Student: The target is spermidine N(1)-acetyltransferase from Lactobacillaceae: MFIGKKVKLSHYHDGDGKKFAEWQWDDAFNNPLSDDMIHPHTAEDWENIFRRSSKSKENVEFTVRKTENNDLVGFVALFDLNIRNHTGELAIGFPKKEDRLKGYGSETLSLILDYGFNNLNMHKIKLTVYPFNTPAVKAYKKNGFTKEGTFKNEVFYDGKWVDIDHYAIFQNDWYASQNEYQ

The starting design is a 65-residue minibinder: MTVRELRREALQMLRDFKRGIPIDVKGLYYLVERNEELSTDPEEEYSKVMSIIVYILMMRLAGIQ

Structure prediction before any mutation:
């Protein structure tokens, strides 16, 4: 149900906060333009954050783990869940480069879409992506996302303003695609 | 600070983050601490603030989009 060939979706396990703290130690958090780390023990903070976030009715979050050994490789979530419109925004990430381009992202998309459409009865799942993120765009299209538009020069990235593309997938189109190829 | 004001600050940080505007890490941890201090009965506003904070933290870790 939440288990694929390469990856599975799971809740946060005790100790996951340590891995998230390791991930946050990359150059993005230790950028010379920001102050020093003020709170060196972020693993426990992550554990508390996840425990409290699980009470929200507006988000669902999962860890992504290798099916074969339960190794934590990423996360996937549906944010900004709108109860009236049955809509939400997908977020997915694999922080370590060695965990990318192995089919984990595409399989994770398949699992979270099944959850969103079948369990949450969502009408529409949407996301944003940089047009130049070719691997992500290919994975989204392969899983049935279609582009709804481009916001021009909307995001400051790497010293310049870049476009951001908006993609979505609808429940009825997802159901049709599942029945077509069994 | 009220929960409503905290929510407003979290939403502004989320808008800035989605536009690639640099996020002050101290500001993010401040929102986490204030949200914990305001942890009263399960209010919808409180849960929404935590969801925003978690989203920002996760997407920064993913380095993405």
């Amino acid at each position: 149900m939440f288990i694929g060939k390469k990856v599975k979706l799971s809740h946060y396990h005790d100790g996951d906060g340590k891995k998230f703290a390791e991930w946050q130690w990359d150059d993005a958090f230790n950028n010379p333009l920001s102050d020093d780390m003020i709170h060196p023990h972020t693993a426990e903070d992550w554990e508390n954050i996840f425990r409290r976030s699980s009470k929200s009715k507006e988000n669902v979050e999962f860890t992504v783990r290798k099916t074969e050994n339960n190794d934590l490789v990423g996360f996937v979530a549906l944010f900004d869940l709108n109860i009236r419109n049955h809509t939400g925004e997908l977020a997915i990430g694999f922080p370590k480069k060695e965990d990318r381009l192995k089919g984990y992202g595409s399989e994770t998309l398949s699992l979270i879409l099944d959850y969103g459409f079948n369990n949450l009865n969502m009408h529409k799942i949407k996301l944003t992506v940089y047009p130049f993120n070719t691997p992500a765009v290919k994975a989204y299209k392969k899983n049935g996302f279609t582009k709804e538009g481009t916001f021009k020069n909307e995001v400051f990235y790497d010293g310049k303003w870049v476009d951001i593309d908006h993609y979505a997938i609808f429940q009825n189109d997802w159901y049709a695609s599942q029945n077509e190829y069994q | 600070m009220t929960v409503r004001e905290l929510r407003r600050e979290a939403l502004q940080m989320l808008r800035d983050f989605k536009r690639g505007i640099p996020i002050d890490v101290k500001g993010l941890y401040y929102l986490v601490e204030r949200n914990e201090e305001l942890s009263t009965d399960p209010e919808e506003e409180y849960s929404k603030v935590m969801s925003i904070i978690v989203y920002i933290l996760m997407m920064r870790l993913a380095g993405i989009q």

Where do they meet?

Tutor: Mostly along the binder's third helix. Its Leu57, Met58 and Leu61 rest against a largely aromatic target surface that includes Phe20, Trp23, Trp46, Phe50 and Phe75. Earlier in that helix, the binder passes target Arg52 and Glu58. From the first helix, binder Lys18 and Arg19 form salt bridges with target Glu89 and Glu154. All structures and binding outcomes here are predictions, with no measurements behind them.

Student: What is your best estimate for Ser47→Trp: does it strengthen, weaken or preserve binding?

Tutor: Preserves it, by this prediction. Serine, on the third helix, only grazes target Lys55 and Ser56. Tryptophan lies against both, plus target Arg52 and Ser53, but binder Met50 loses its contact with that arginine. The extra surface brings no clear gain, so the starting design stays.

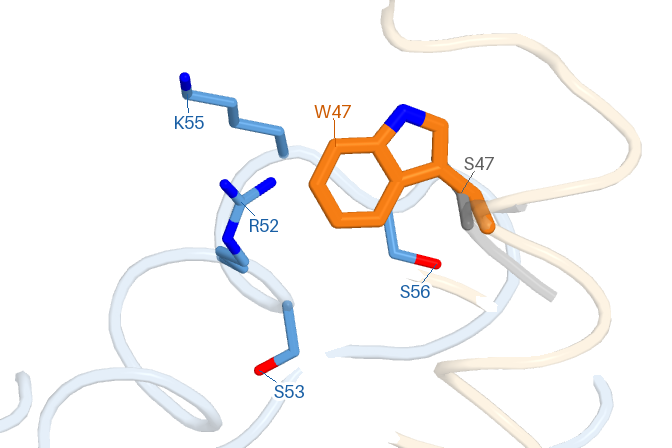
Ser47→Trp, with the old side chain gray, the new one orange, and target Arg52, Ser53, Lys55 and Ser56 blue. The close-ups each come from a single predicted structure, whose polar contacts are dashed; the discussion ignores those that don't recur across predictions.

Student: Tell me whether Ser47→Asn, Val54→Ala and Ile64→Gly together affect binding.

Tutor: They seem to: predicted binding improves greatly. Asn47 hydrogen-bonds to target Arg52, and Gly64, in the binder's tail, makes a backbone hydrogen bond with target Tyr130, which isoleucine only brushed. Ala54 gives up most of valine's contact with target Glu61. Elsewhere, binder Arg7 gains a salt bridge to target Glu58. No single mutation can take the credit, and all three enter the best design so far.

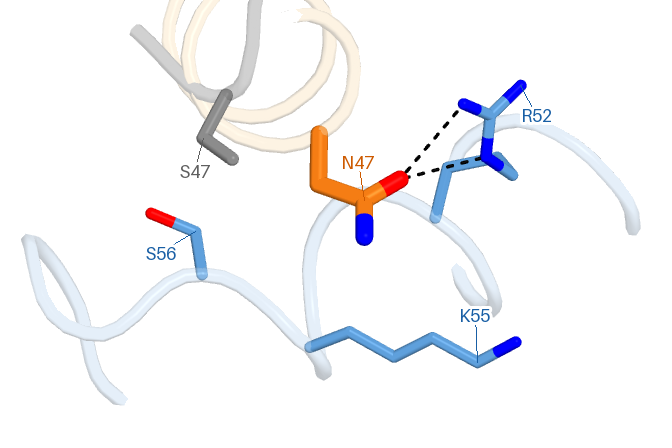
Ser47→Asn beside target Arg52, Lys55 and Ser56.

Student: Assess whether Glu33→Asp damages binding.

Tutor: It doesn't; modelled binding is stable. The shorter side chain on the second helix loses its hydrogen bond to target Asn48, while binder Lys48 gains a salt bridge with target Glu58, perhaps compensating. Glu33 stays.

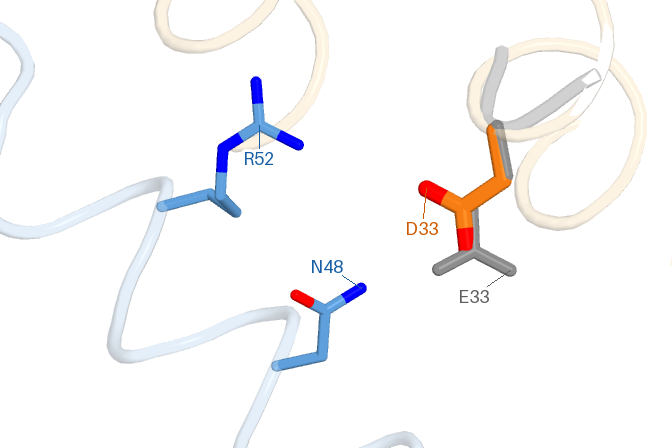
Glu33→Asp near target Asn48 and Arg52.

Student: Does Met50→Tyr improve or worsen binding?

Tutor: Neither; it looks neutral in the prediction. Either side chain leans from the third helix onto target Arg52, so the ring seems to add little to what methionine offers. Met50 is retained.

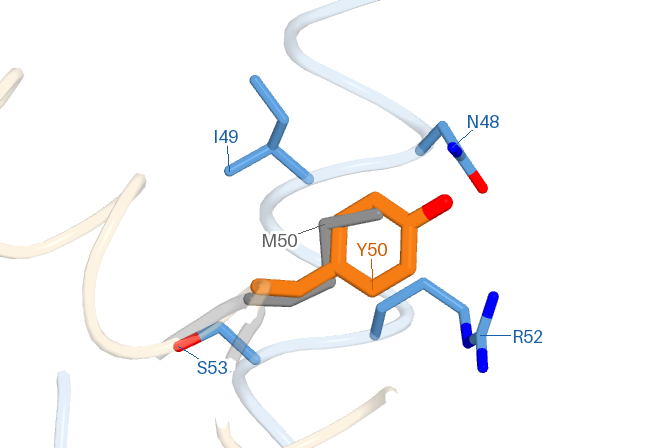
Met50→Tyr with target Asn48, Ile49, Arg52 and Ser53.

Student: Would you expect Glu43→Gln to strengthen, weaken or preserve binding?

Tutor: Preserve it, as computed. Removing this charge early in the third helix costs a salt bridge with target Arg52. However, binder Glu33 then pairs with the arginine, which may offset the loss. The design keeps Glu43.

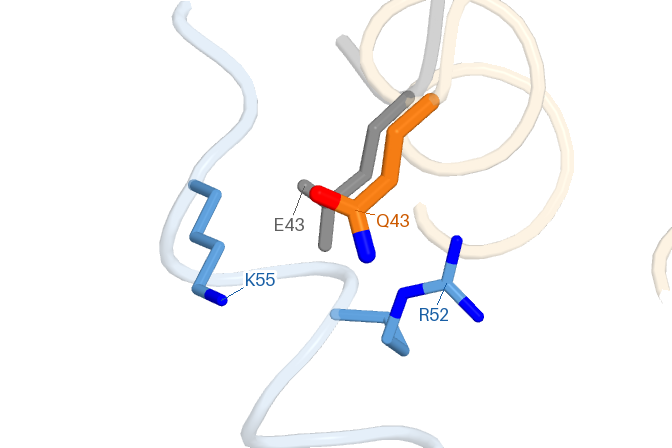
Glu43→Gln near target Arg52 and Lys55.

Student: Does Ala62→Trp affect how the binder binds?

Tutor: It doesn't appear to in the model. Alanine, at the end of the third helix, touches target Phe75. Tryptophan also reaches target Phe20, Trp23, Gln24, Asp27, Trp46 and Pro95, but binder Leu61 loses contact with target Trp23 and Phe75. The ring may partly replace its neighbour's packing, and it is not carried forward.

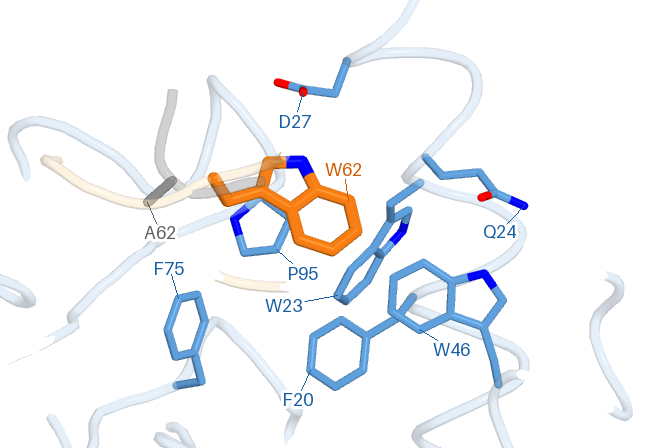
Ala62→Trp among target Phe20, Trp23, Gln24, Asp27, Trp46, Phe75 and Pro95.

Student: Does Leu14→Lys damage binding?

Tutor: It doesn't; predicted binding improves. Leucine, on the first helix, has no consistent target partner, whereas lysine forms a salt bridge with target Asp80. A long, positively charged side chain apparently puts an idle position to work. Lys14 joins the best design so far.

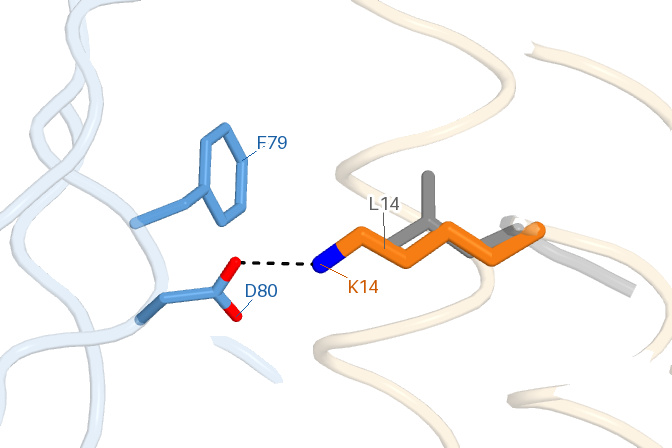
Leu14→Lys beside target Phe79 and Asp80.

Student: Can you tell me whether Ser51→Glu improves or worsens binding?

Tutor: Worsens it, by the prediction. The small serine on the third helix sits against target Ser53. Glutamate touches target Ser56, Asn59 and Phe79, but brings its negative charge close to target Glu58 and Asp80. Repulsion probably outweighs the added contact, so Ser51 stays.

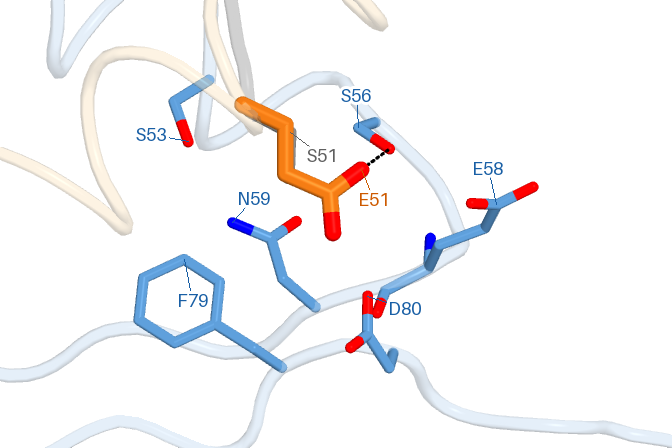
Ser51→Glu among target Ser53, Ser56, Glu58, Asn59, Phe79 and Asp80.

Student: What is your estimate for Lys14→Tyr?

Tutor: It weakens computed binding. Tyrosine finds a hydrogen bond to target Glu89 but gives up the salt bridge with target Asp80. Both leucine and tyrosine trail lysine, suggesting that positive charge is what helps here. Lys14 remains.

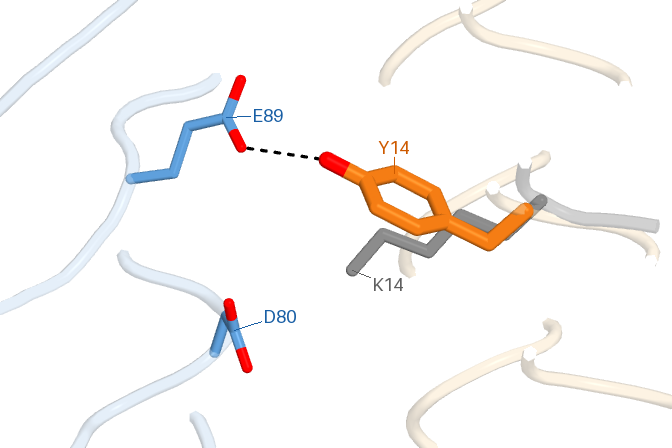
Lys14→Tyr with target Asp80 and Glu89.

Student: Tell me whether Glu43→Asp affects binding.

Tutor: It seems to: predicted binding weakens sharply. In the best design so far, Glu43 pairs with target Arg52 and Lys55; aspartate holds neither. Binder Lys26 and Tyr29 also lose hydrogen bonds to target Pro40 and Asn48. Since uncharged glutamine was tolerated in an earlier round, length or helix preference may matter more than charge. Glu43 is kept.

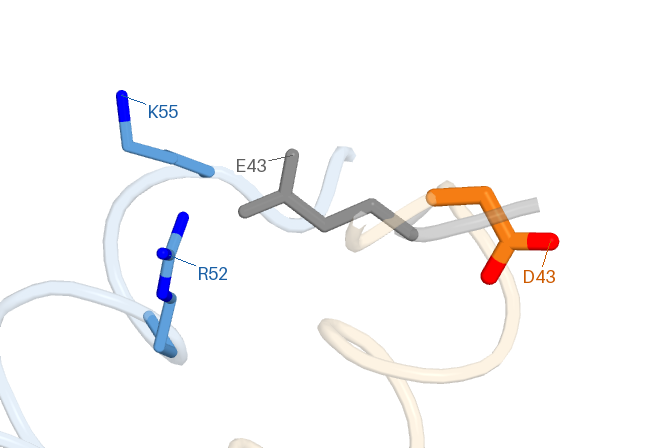
Glu43→Asp near target Arg52 and Lys55.

Student: Assess whether Asn47→His, Ser51→Gln and Met58→Trp together damage binding.

Tutor: They do; modelled binding suffers badly. All enlarge side chains on the third helix. His47 hydrogen-bonds to the backbone of target Arg52, and Gln51 extends to target Ser56 and Asn59. Trp58 reaches target Phe20 and Trp23 but drops methionine's contacts with target Glu61 and Phe79. Binder Lys26 and Tyr29 again lose their hydrogen bonds. The combined bulk may disturb the fit, though the blame cannot be divided. None is kept.

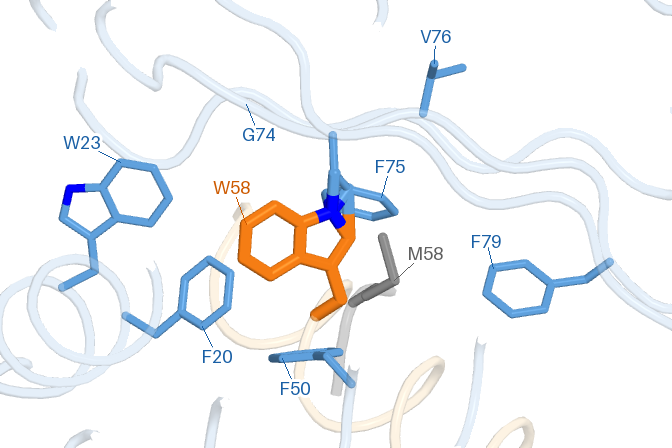
Met58→Trp among target Phe20, Trp23, Phe50, Phe75 and Phe79.

Student: Is binding better or worse with Tyr29→Ile?

Tutor: Worse, in the prediction. From the second helix, tyrosine lies against target His41, Asp45 and Ile49 and hydrogen-bonds to target Asn48. Isoleucine keeps only the Ile49 contact. This partly polar patch seems to suit a broad ring with a hydroxyl, so Tyr29 stays.

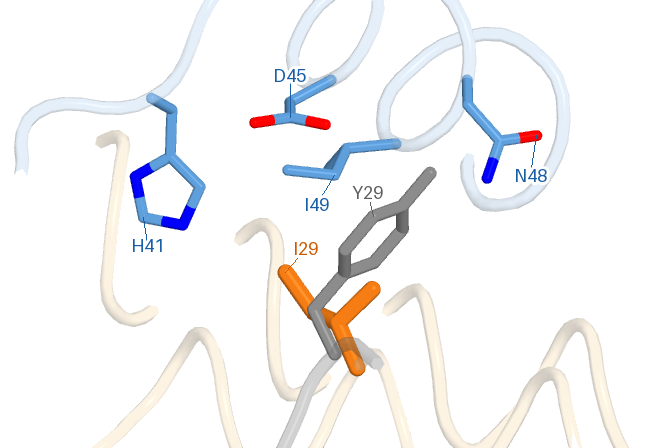
Tyr29→Ile with target His41, Asp45, Asn48 and Ile49.

Student: Would Gly20→Ala strengthen, weaken or preserve binding?

Tutor: Weaken it greatly, by this prediction. Gly20, in the loop after the first helix, only skims target Val155 and Phe156. The variant cannot be placed reliably on the target, so contacts don't explain the result. The turn may need a backbone shape that glycine adopts easily. Gly20 remains.

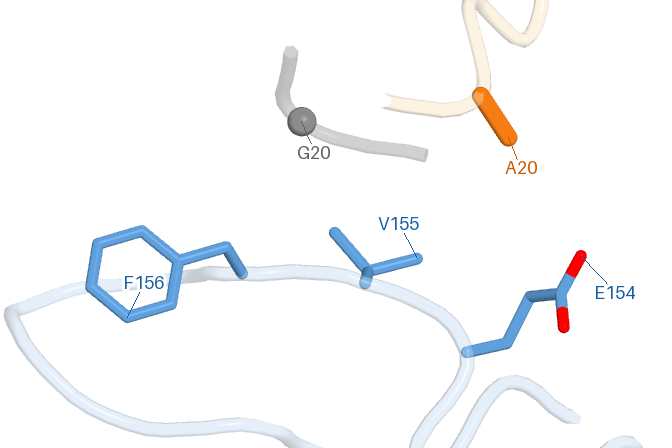
Gly20→Ala, laid onto the earlier design's pose, near target Glu154, Val155 and Phe156.

Student: Does Glu44→Pro have any effect?

Tutor: It seems to: computed binding weakens. Neither residue contacts the target steadily, yet binder Arg7 and Lys18 lose their salt bridges to target Glu58 and Glu89, and contacts along the second helix rearrange. Proline may distort the start of the third helix and act indirectly. It is not adopted.

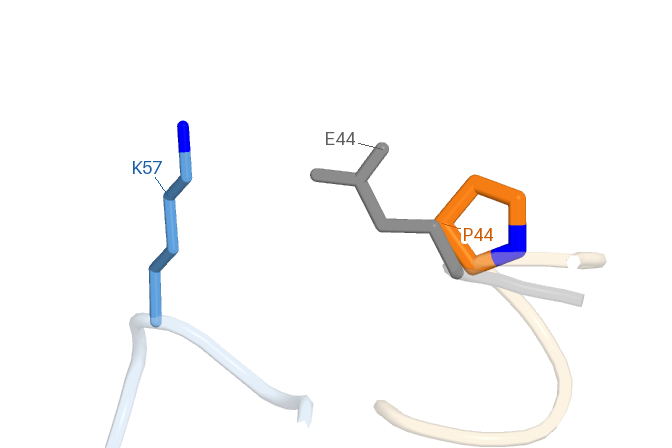
Glu44→Pro near target Lys57.

Student: Does Ala54→Leu harm binding?

Tutor: It doesn't; binding is predicted to improve. Alanine, midway along the third helix, touches just target Phe79 at this stage. Leucine adds target Ile49, Phe50, Ser53 and Glu61, probably filling a partly hydrophobic hollow. Although binder Glu43 loses its bridge to target Arg52, this becomes the best design so far.

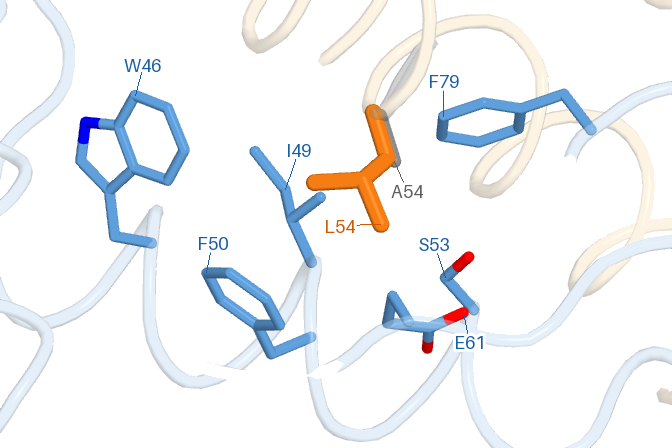
Ala54→Leu among target Trp46, Ile49, Phe50, Ser53, Glu61 and Phe79.

Student: Do Glu33→Asn, Leu57→Phe and Gln65→Gly together improve or worsen binding?

Tutor: Worsen it considerably, as modelled. Asn33 lacks the hydrogen bond to target Asn48, while Phe57 keeps leucine's contacts and adds target Ile49. At the binder's tip, glycine forfeits Gln65's hydrogen bonds to the backbone of target Leu90, Ile92 and Thr128. That loss is a plausible cause, but this round doesn't isolate it. All three are dropped.

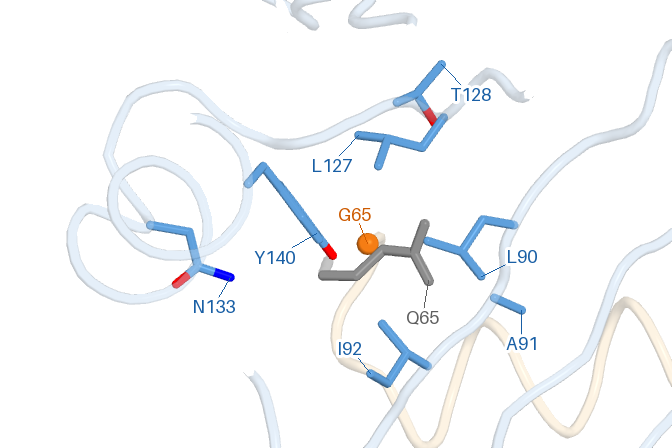
Gln65→Gly near target Leu90, Ile92, Thr128 and Tyr140.

Student: What is your estimate for Gly20→Trp, Ile23→Tyr and Tyr29→Arg combined?

Tutor: They weaken predicted binding severely, and the binder shifts on the target. In the loop, Trp20 meets target Met37, while Tyr23 loses isoleucine's faint contact with target Asp36. Arg29 keeps none of tyrosine's partners. Positions 20 and 29 were each sensitive alone, so either might contribute. None is carried forward.

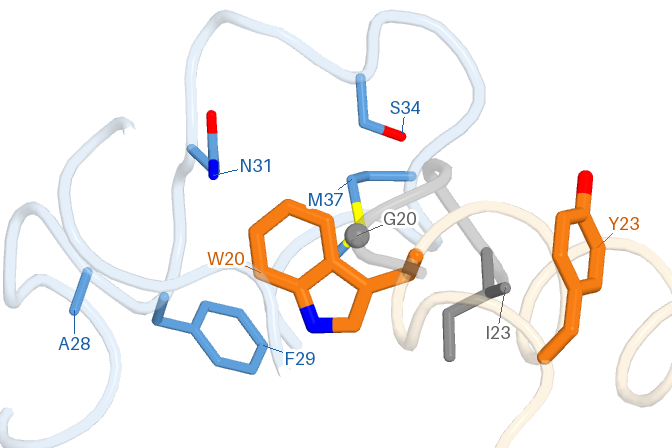
Gly20→Trp and Ile23→Tyr, with the old binder laid onto the new pose, near target Phe29, Asn31, Ser34 and Met37.

Student: Tell me whether Leu54→Glu affects binding.

Tutor: It seems to: modelled binding weakens. Glutamate gains hydrogen bonds to target Ser53 and Asn59, but loses contact with target Phe50 and puts a negative charge beside target Glu61. Repulsion and partial burial of that charge probably cost more than the bonds return. Leu54 stays.

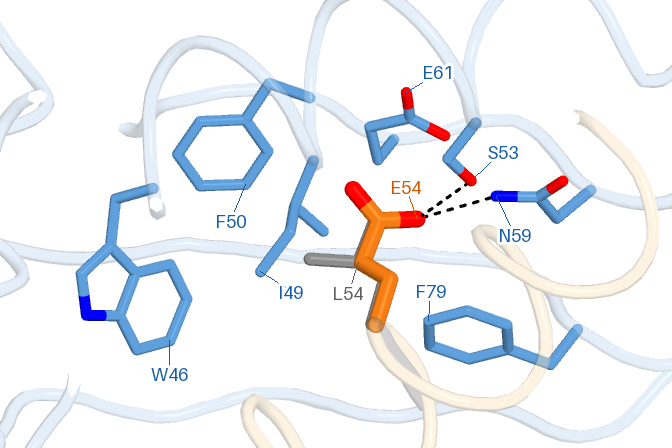
Leu54→Glu among target Ile49, Phe50, Ser53, Asn59, Glu61 and Phe79.

Student: Which design ranks best overall?

Tutor: The one carrying Leu14→Lys, Ser47→Asn, Val54→Leu and Ile64→Gly relative to the start. Its predicted binding is far better, and its interface is modelled with confidence. Its sequence is: MTVRELRREALQMKRDFKRGIPIDVKGLYYLVERNEELSTDPEEEYNKVMSIILYILMMRLAGGQ

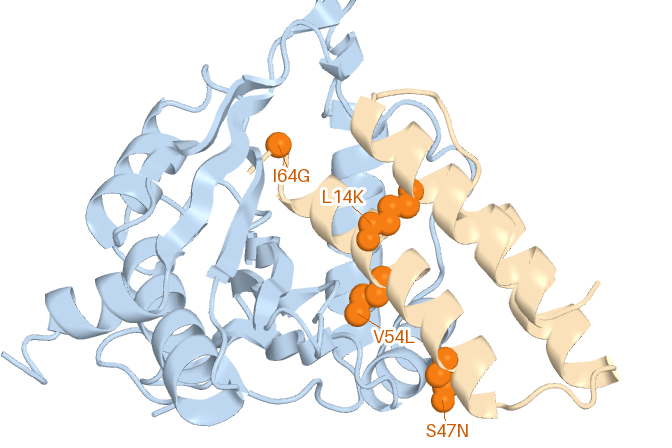
The whole final complex, with the target pale blue, the binder pale orange, and side chains that differ from the start as orange spheres.

Student: What does this target want from a binder?

Tutor: The predictions favor a hydrophobic face on the third helix, with binder Leu54, Leu57, Met58 and Leu61 against the target's aromatic surface. Around it, they favor complementary charges: binder Arg7, Lys14 and Lys18 opposite target Glu58, Asp80 and Glu89, and a side chain as long as Glu43 near target Lys55. Hydrogen bonds from binder Tyr29, Asn47, Gln65 and the Gly64 backbone complete the interface, though the last three were never assessed in isolation.

They also favor keeping glycine at binder position 20 and tyrosine at 29, and avoiding aspartate at 43, proline at 44, and glutamate at 51 or 54, where the target is already acidic. Large aromatics at binder positions 47, 50 and 62 bring no predicted gain, whereas the hollow at 54 favors leucine over both a smaller side chain and an acidic one.